Our target is a DUF2845 domain-containing protein from Marinobacterium stanieri, possibly just one domain of it.

Target sequence: MRLVTAVSTAILAAAVSLPATAASVRIDNKIISTGKPASELSSLGRRTYSEMGRVCKRPSNSSCSDSRSGWGRIYQFSKDGRSFTAHVYDGTIVYIKENR

The site combines a surface of strands with neighbouring loops, and our binder is an antibody Fv.

Starting design: VH: QVQLQQSDAELVKPGASVKISCKASGYIFTISDMHWAKQKPEQGLEWIGYIKPDNGETKYNEKFKGKATLTADKSSSTAYMQLNSLTSEDSAVYFCKRPWGPHWGQGTTLTVSS VL: DIQMTQSPASLSVSVGETVTITCRASENIDGFVAWYQQKQGKSPQLLVYANNQLEDGVPSRFSGSGSGTQYSLKINSLQSEDFGSYYCQHTGFYSQTFGGGTRLEIK

In silico complex, binder last:
Amino acid sequence: MRLVTAVSTAILAAAVSLPATAASVRIDNKIISTGKPASELSSLGRRTYSEMGRVCKRPSNSSCSDSRSGWGRIYQFSKDGRSFTAHVYDGTIVYIKENR
Amino acid sequence: QVQLQQSDAELVKPGASVKISCKASGYIFTISDMHWAKQKPEQGLEWIGYIKPDNGETKYNEKFKGKATLTADKSSSTAYMQLNSLTSEDSAVYFCKRPWGPHWGQGTTLTVSS
Amino acid sequence: DIQMTQSPASLSVSVGETVTITCRASENIDGFVAWYQQKQGKSPQLLVYANNQLEDGVPSRFSGSGSGTQYSLKINSLQSEDFGSYYCQHTGFYSQTFGGGTRLEIK
């Protein structure tokens, strides 16, 4: 049974389950992640900036080919001295990070 | 209110170098790229290139490789363009702009004369 | 990178006329085109983005259209304040090349 801890965890967790695009930020005991609805961005505090711009259509590190991009929203949020950047395409969070 | 404030006009001699600045305010400087454009008197706009302030990555229009060098300073929220080996062909107004939306710098006039 | 071929290079027209300026991209740009107006001595002013989206505050007599490689800016019922230069631009992630421009002069 010792298996589970060593083998399963290493293979499932370390085996590249997160190849490229899942990103998240943690705030107020919540995790806000790419792939989730844009409505979850309200947890990042006050929206301090917004623009229409070209964004990736799928979760990314904000980098993708032109053909994999579309017209979406670029936001900045602020809460308790922290700030965050998010991109939204078609109602879905496709990029998120805390600004430092 | 988003603003891009460029450095003052420059009058320089051929062969010199110049560094034009573009200070951003009203948003987090690293949220997006900074683009640069050139406009000679009575002529059209040419795209020079961009810099990503977050990591320093650049890309240049082939016409400007070796002529222009783009840098950014996150601590001062300022993008820079250095132009080298100046000739009269470099006399122009230079603009910085955000990649999306209506925001442009006011322009910096460069005059290269002997 | 994408080349943008804009025509005509200049126009001389009367107030009240309809003007169309065209821009051809060297490859499909999926409607990622912006249009600017520039008055002499000023920075370019955004008119239209994303092919056909009118920037806030821009009069409705301006409109953009097109697809693939062919795009147009149309000015209906030209006004005297519309003279100046016009530019298309490909709004790419990795390049943002301009068309050659169109100088619009009022007769």
């Amino acid at each position: 049974m010792r298996l589970v801890t060593a083998v399963s965890t290493a293979i499932l967790a370390a085996a590249v389950s997160l190849p490229a695009t899942a990103a998240s930020v943690r705030i107020d005991n919540k995790i806000i992640s790419t792939g989730k609805p844009a409505s979850e961005l309200s947890s990042l505090g006050r929206r301090t900036y917004s623009e229409m711009g070209r964004v990736c259509k799928r979760p990314s590190n904000s980098s993708c080919s032109d053909s994999r991009s579309g017209w979406g929203r670029i936001y900045q949020f602020s809460k308790d001295g922290r700030s965050f950047t998010a991109h939204v395409y078609d109602g879905t969070i496709v990029y998120i990070k805390e600004n430092r | 209110q988003v603003q891009l404030q460029q450095s003052d006009a420059e009058l320089v001699k051929p062969g010199a170098s110049v560094k034009i600045s573009c200070k951003a305010s009203g948003y987090i400087f690293t949220i997006s790229d900074m683009h640069w454009a050139k406009q000679k008197p009575e002529q059209g706009l040419e795209w020079i290139g961009y810099i990503k302030p977050d990591n320093g990555e650049t890309k240049y229009n082939e016409k400007f490789k070796g002529k222009a060098t783009l840098t950014a300073d996150k601590s001062s929220s300022t993008a820079y363009m250095q132009l080298n080996s100046l000739t009269s062909e470099d006399s122009a107004v230079y603009f910085c702009k955000r990649p999306w939306g209506p925001h442009w710098g006011q322009g910096t006039t460069l005059t290269v004369s002997s | 990178d994408i080349q943008m071929t804009q025509s005509p290079a200049s126009l001389s027209v009367s107030v009240g006329e309809t003007v169309t300026i065209t821009c051809r991209a060297s490859e499909n740009i999926d409607g990622f085109v912006a249009w600017y107006q520039q008055k002499q001595g000023k920075s370019p002013q955004l008119l239209v983005y994303a092919n056909n989206q009118l920037e806030d505050g821009v009069p409705s007599r301006f409109s953009g259209s097109g697809s693939g490689t062919q795009y147009s800016l149309k000015i209906n019922s030209l006004q005297s304040e519309d003279f100046g230069s016009y530019y298309c631009q490909h709004t790419g992630f990795y390049s943002q090349t301009f068309g050659g421009g169109t100088r619009l002069e009022i007769k």

Numbering runs sequentially along each chain, not by an antibody convention. Every structure and outcome here is a prediction, with no binding measurement behind it.

At the outset, VH faces the target's Y49, E51, Q76 and K97, while VL faces its R54, W71 and the loop around C64. We compare each design with the baseline, meaning the best so far.

We begin with VL T91->W/G92->N/Y94->V, and the modelled interaction gets much weaker. In the starting CDR-L3, T91 makes a backbone hydrogen bond to target R54, G92 only grazes the target, and Y94 bonds to the backbone of target C64. Valine cannot offer that side-chain bond and tryptophan may crowd the loop, but no reliable pose emerges to show either effect.

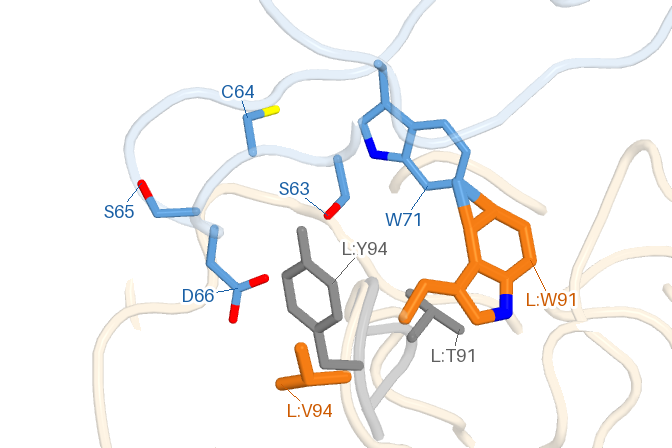
VL T91->W/Y94->V near target C64, D66 and W71, with old side chains gray, new ones orange and target residues blue. Dashes in these pictures mark polar contacts in a single prediction; the text counts only contacts that most of the models share.

Next, VH Y27->S/R98->L with VL F32->L gives a large predicted loss. VH Y27 and R98 lay against target Y49, with R98 also forming a salt bridge to target E51, while VL F32 covered target R54, G70 and W71. The new placement is uncertain, though giving up aromatic surface and a charge pair is a plausible cost.

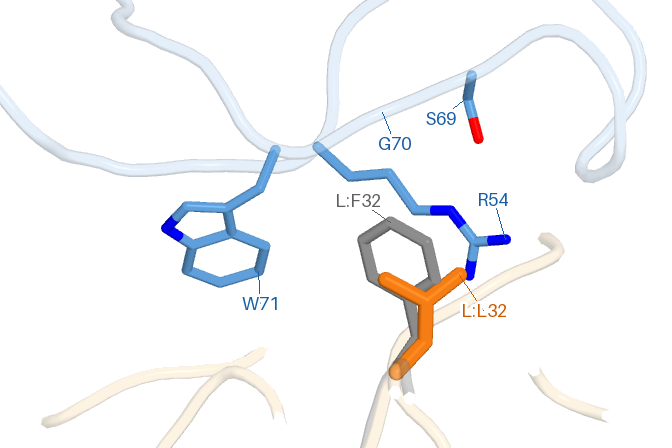
VL F32->L, overlaid on the baseline pose, near target R54, G70 and W71.

VL F32->W/F93->Q/Y94->V is predicted to diminish binding sharply. VL F93 had spread across target R54, V55, C56, C64, D66 and S69. Polar glutamine may suit that partly greasy patch poorly, but with three changes and no dependable structure, we cannot assign blame.

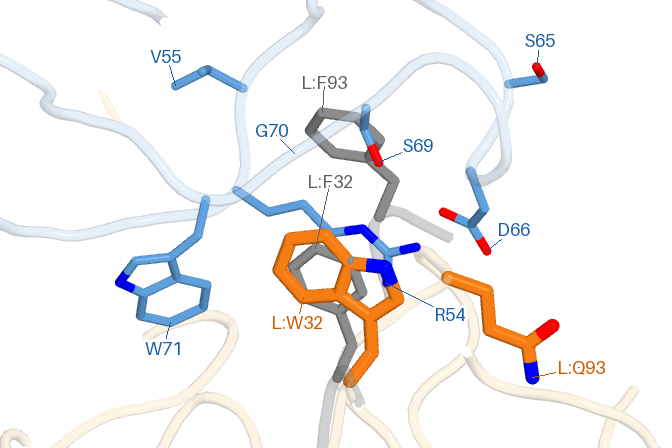
VL F32->W/F93->Q, overlaid on the baseline pose, near target R54, D66 and W71.

With VH I28->T and VL G92->T/F93->D, the modelled interaction gets far weaker. VH I28, in CDR-H1, had rested on target Q76 and N99. The model finds no convincing arrangement, but an aspartate at VL 93 would sit near target D66, where like charges could repel.

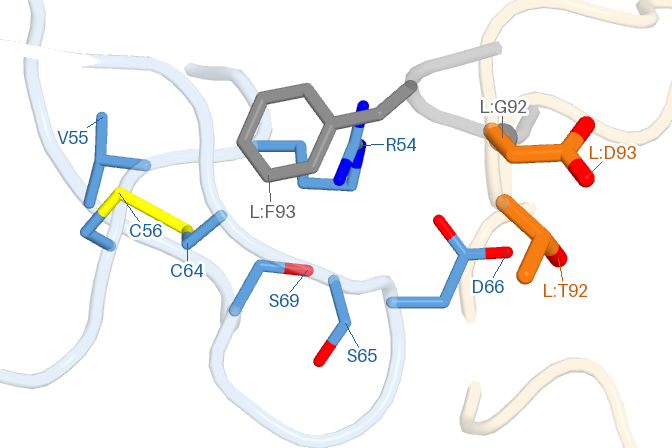
VL G92->T/F93->D near target R54, C64 and D66.

VH R98->L with VL A50->G/G92->H brings a predicted loss. The antibody adopts a different pose, with VL H92 hydrogen bonding to target D90 and the backbone of K57. VH 98 leaves target Y49 and E51, and VL 50, in CDR-L2, leaves target W71. The new bonds apparently do not repay what is surrendered.

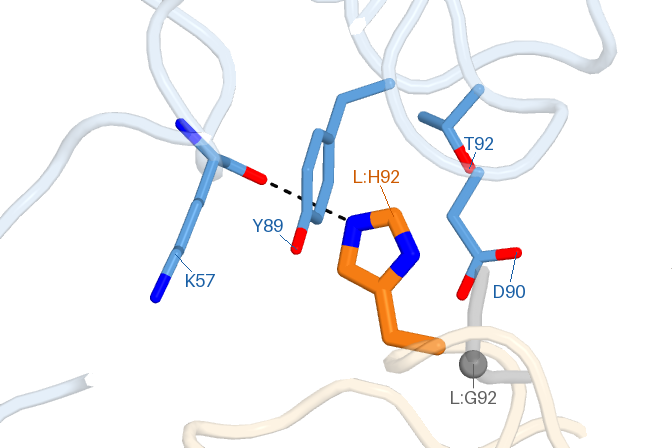
VL G92->H near target K57, Y89 and D90, with the old binder overlaid on the new pose.

Now take VH I28->S with VL F93->L, which is predicted to boost binding. Serine keeps the backbone hydrogen bond to target Q76 while giving up isoleucine's packing. Leucine covers less than phenylalanine, yet still lies against target R54, C64 and D66 and keeps its backbone bond to D66. VL Y94 also stops packing against target C64. The contacts do not explain the gain, though smaller side chains may settle more easily. Both changes enter the baseline.

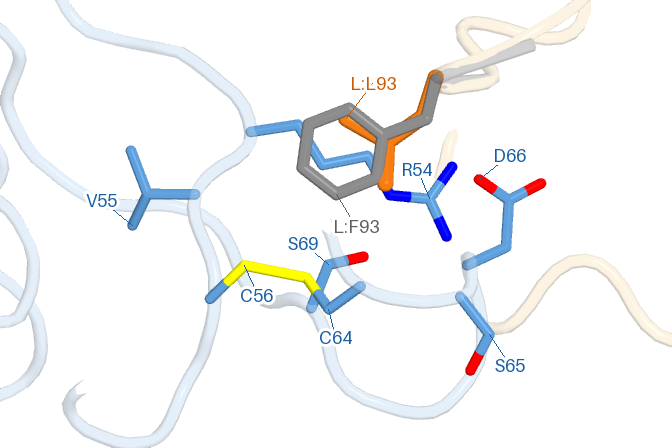
VL F93->L near target R54, C64 and D66.

From there, VL Y49->D/L93->K/Y94->L produces a large predicted loss. VL Y49, a framework residue, had leaned on target W71, and aspartate offers little surface for that job. Lysine charges the hydrophobic position 93, and leucine cannot replace tyrosine's bond to target C64. These remain guesses, since the pose is unresolved.

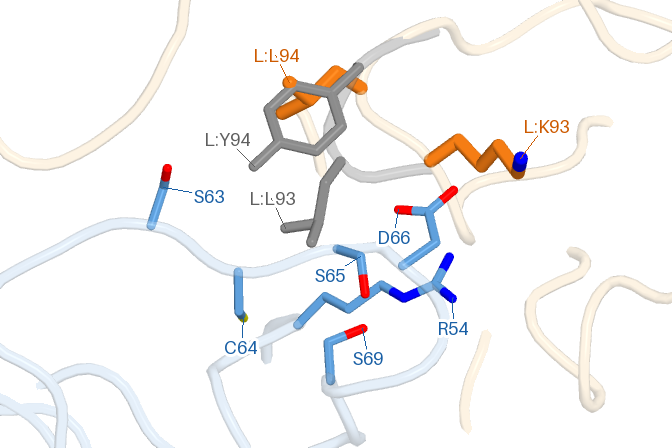
VL L93->K/Y94->L, overlaid on the baseline pose, near target R54, C64 and D66.

For VH S28->Y with VL Y94->T/S95->P, the modelled interaction gets much weaker. VH Y28 adds packing on target Q76 and N99 and a bond to the backbone of R100. Across the interface, however, VL loses its bonds to target C64 and R54, and VL Y49 leaves target W71. Proline at 95, which makes no steady contact, may reshape CDR-L3.

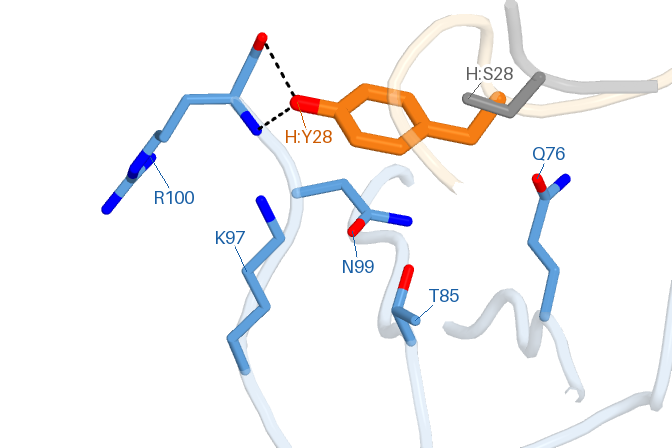
VH S28->Y near target Q76, N99 and R100.

VH Y27->M/R98->F with VL Y94->R is predicted to diminish binding greatly. Phenylalanine cannot reproduce the polar links from VH R98, in CDR-H3, to target Y49 and E51. Without a trustworthy pose, we cannot tell what the methionine or the new arginine does.

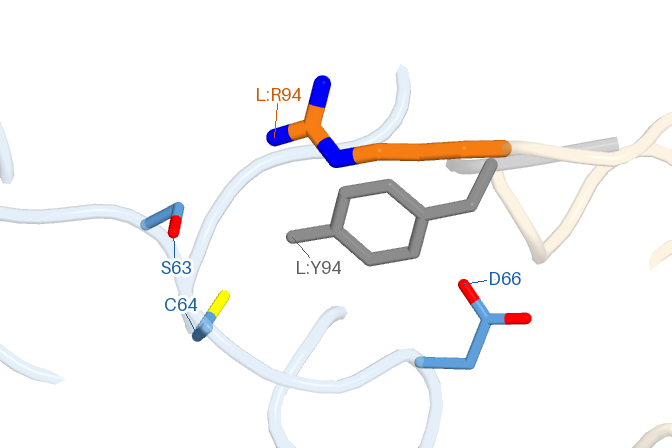
VL Y94->R, overlaid on the baseline pose, near target S63, C64 and D66.

Pairing VH Y27->F with VL G92->R leads to a large predicted loss. Phenylalanine still rests on target Y49. The arginine gains a backbone bond to target R54 but brings two positive charges close together. VL F32 slips off target R54 and VL Y49 off target W71, so repulsion is a reasonable suspect.

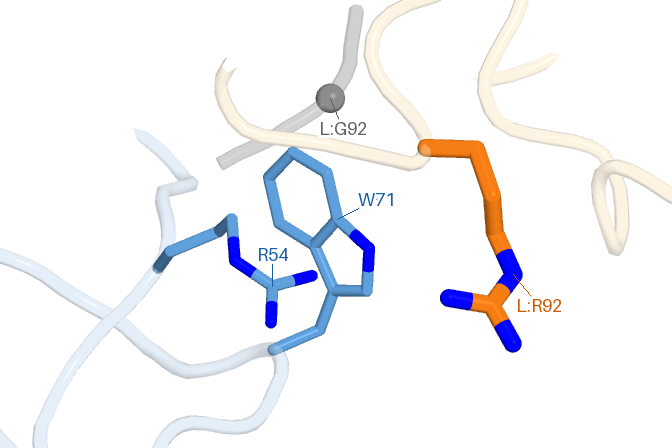
VL G92->R near target R54 and W71, with the old binder overlaid on the new pose.

With VH S28->F/I31->V and VL L93->F, the modelled interaction again gets far weaker. VH F28 reaches target N99, and VL F93 regains target V55 and S69. But VH I31 had touched target Y49, I74 and T85, and the shorter valine keeps only T85. That lost hydrophobic reach may matter, as may the added bulk at the other two positions.

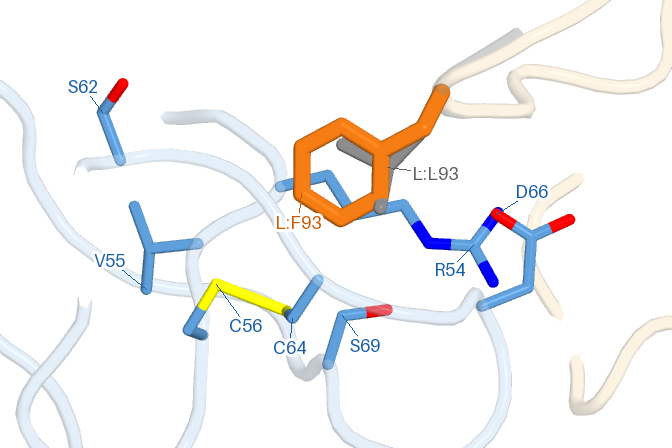
VL L93->F near target R54, V55, C64 and S69.

VH Y27->W/W100->G with VL A50->W yields a steep predicted loss. VH W100 had covered target G53, R54 and W71, and VL A50 sat against that same W71. No credible pose results; glycine probably leaves a hollow, while tryptophan may overfill alanine's space.

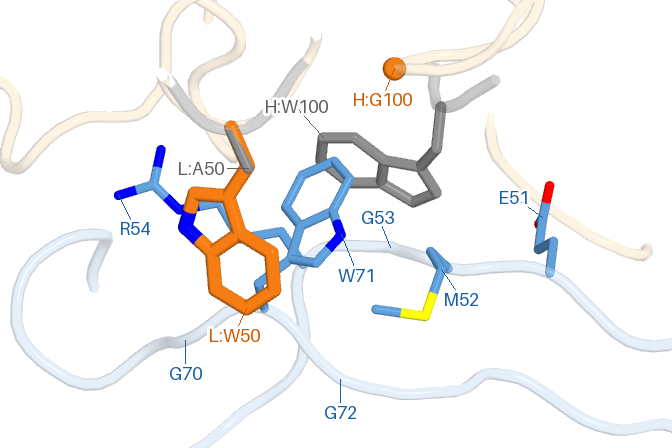
VH W100->G and VL A50->W, overlaid on the baseline pose, near target G53, R54 and W71.

VH Y27->W with VL Y49->P leaves predicted binding about the same. Tryptophan keeps the contact with target Y49, proline keeps the one with target W71, and VH I31 trades target T85 for Q76. Neither changed position seems to require tyrosine. The baseline stays as it is.

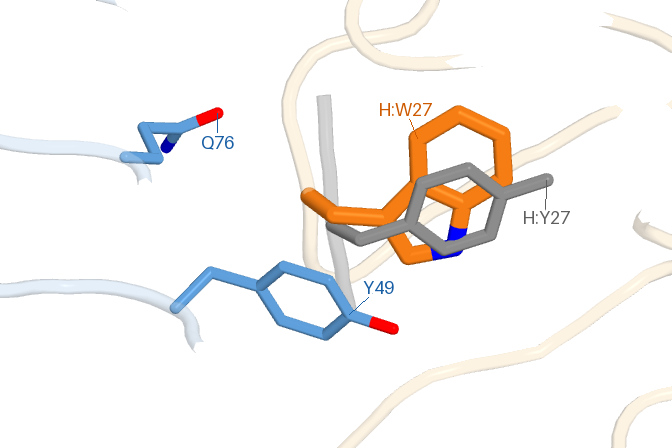
VH Y27->W near target Y49 and Q76.

VH Y27->F/R98->E is predicted to diminish binding severely. Phenylalanine has already shown that it can rest on target Y49, whereas glutamate would face target E51 with the same charge. That points toward repulsion, although the model cannot place this antibody with any certainty.

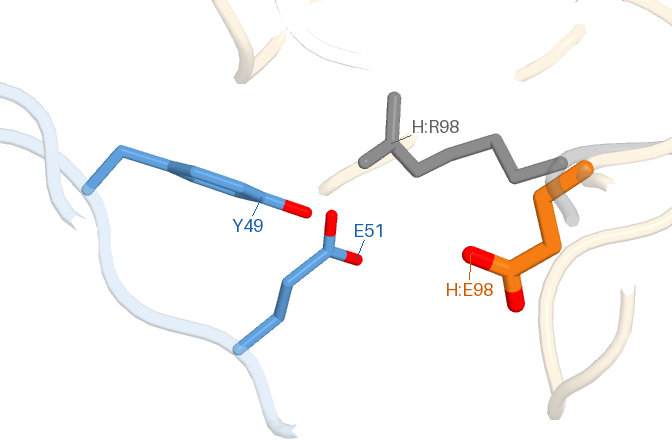
VH R98->E, overlaid on the baseline pose, near target Y49 and E51.

VH Y27->M with VL Y49->E/Y94->K gives a predicted gain. Methionine lies on target Y49, and glutamate packs against target W71, presumably through its carbon chain. Lysine replaces the bond to target C64 with one to S63. VH T30 and H103 gain hydrogen bonds to target K97 and Y49, respectively. Meanwhile VH R98 loses its salt bridge, VH I31 leaves target T85, and VH W100 leaves target W71. The new bonds may outweigh these losses, but no single change can take the credit. All three join the baseline.

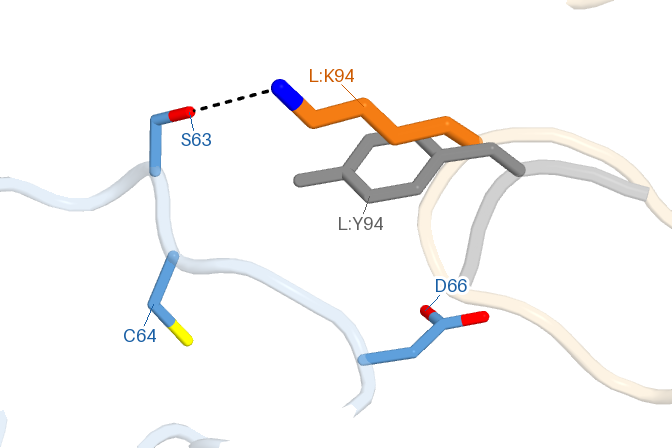
VL Y94->K near target S63, C64 and D66.

That baseline is our best design overall, with a confidently modelled interface and a large predicted gain over the start. It carries VH Y27->M/I28->S and VL Y49->E/F93->L/Y94->K.

Final design: VH: QVQLQQSDAELVKPGASVKISCKASGMSFTISDMHWAKQKPEQGLEWIGYIKPDNGETKYNEKFKGKATLTADKSSSTAYMQLNSLTSEDSAVYFCKRPWGPHWGQGTTLTVSS VL: DIQMTQSPASLSVSVGETVTITCRASENIDGFVAWYQQKQGKSPQLLVEANNQLEDGVPSRFSGSGSGTQYSLKINSLQSEDFGSYYCQHTGLKSQTFGGGTRLEIK

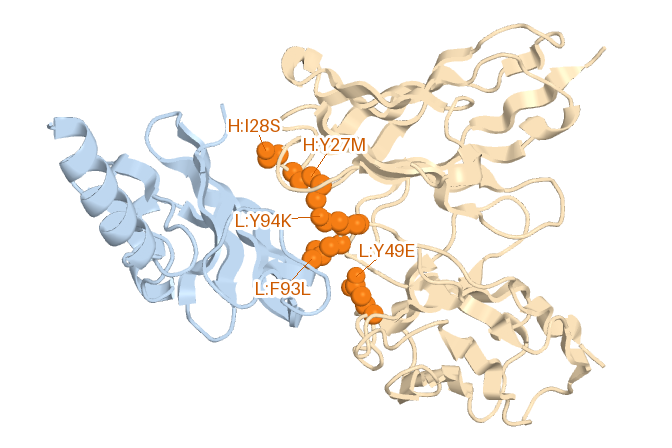
The whole final complex, with the target pale blue, the binder pale orange and side chains that differ from the start as orange spheres.

So what does this target want? Since changes always come in groups, the lessons are inferences. The predictions favor hydrophobic cover for target Y49 and I74, supplied by VH V2, M27 and I31, and broad aromatics at VH W100 and VL F32 around target R54. Target W71 is met by VL F32, a small VL A50 and a fairly tolerant VL 49. At VL 93, they favor a moderately sized hydrophobic side chain.

Around that packing, the predictions favor polar links: a small VH S28 bonding through its backbone to target Q76, VH T30 and D54 meeting target K97, and VH H103 meeting target Y49. In CDR-L3, the backbones of VL T91 and L93 hold target R54 and D66, while VL K94 reaches target S63.

They disfavor enlarging VL G92, placing polar or charged side chains at VL 93, putting aromatics at VH 28, and setting like charges beside target R54 or E51. They also favor leaving VH R98 alone: every design that replaces it shows a predicted loss, even though the best design does without its salt bridge.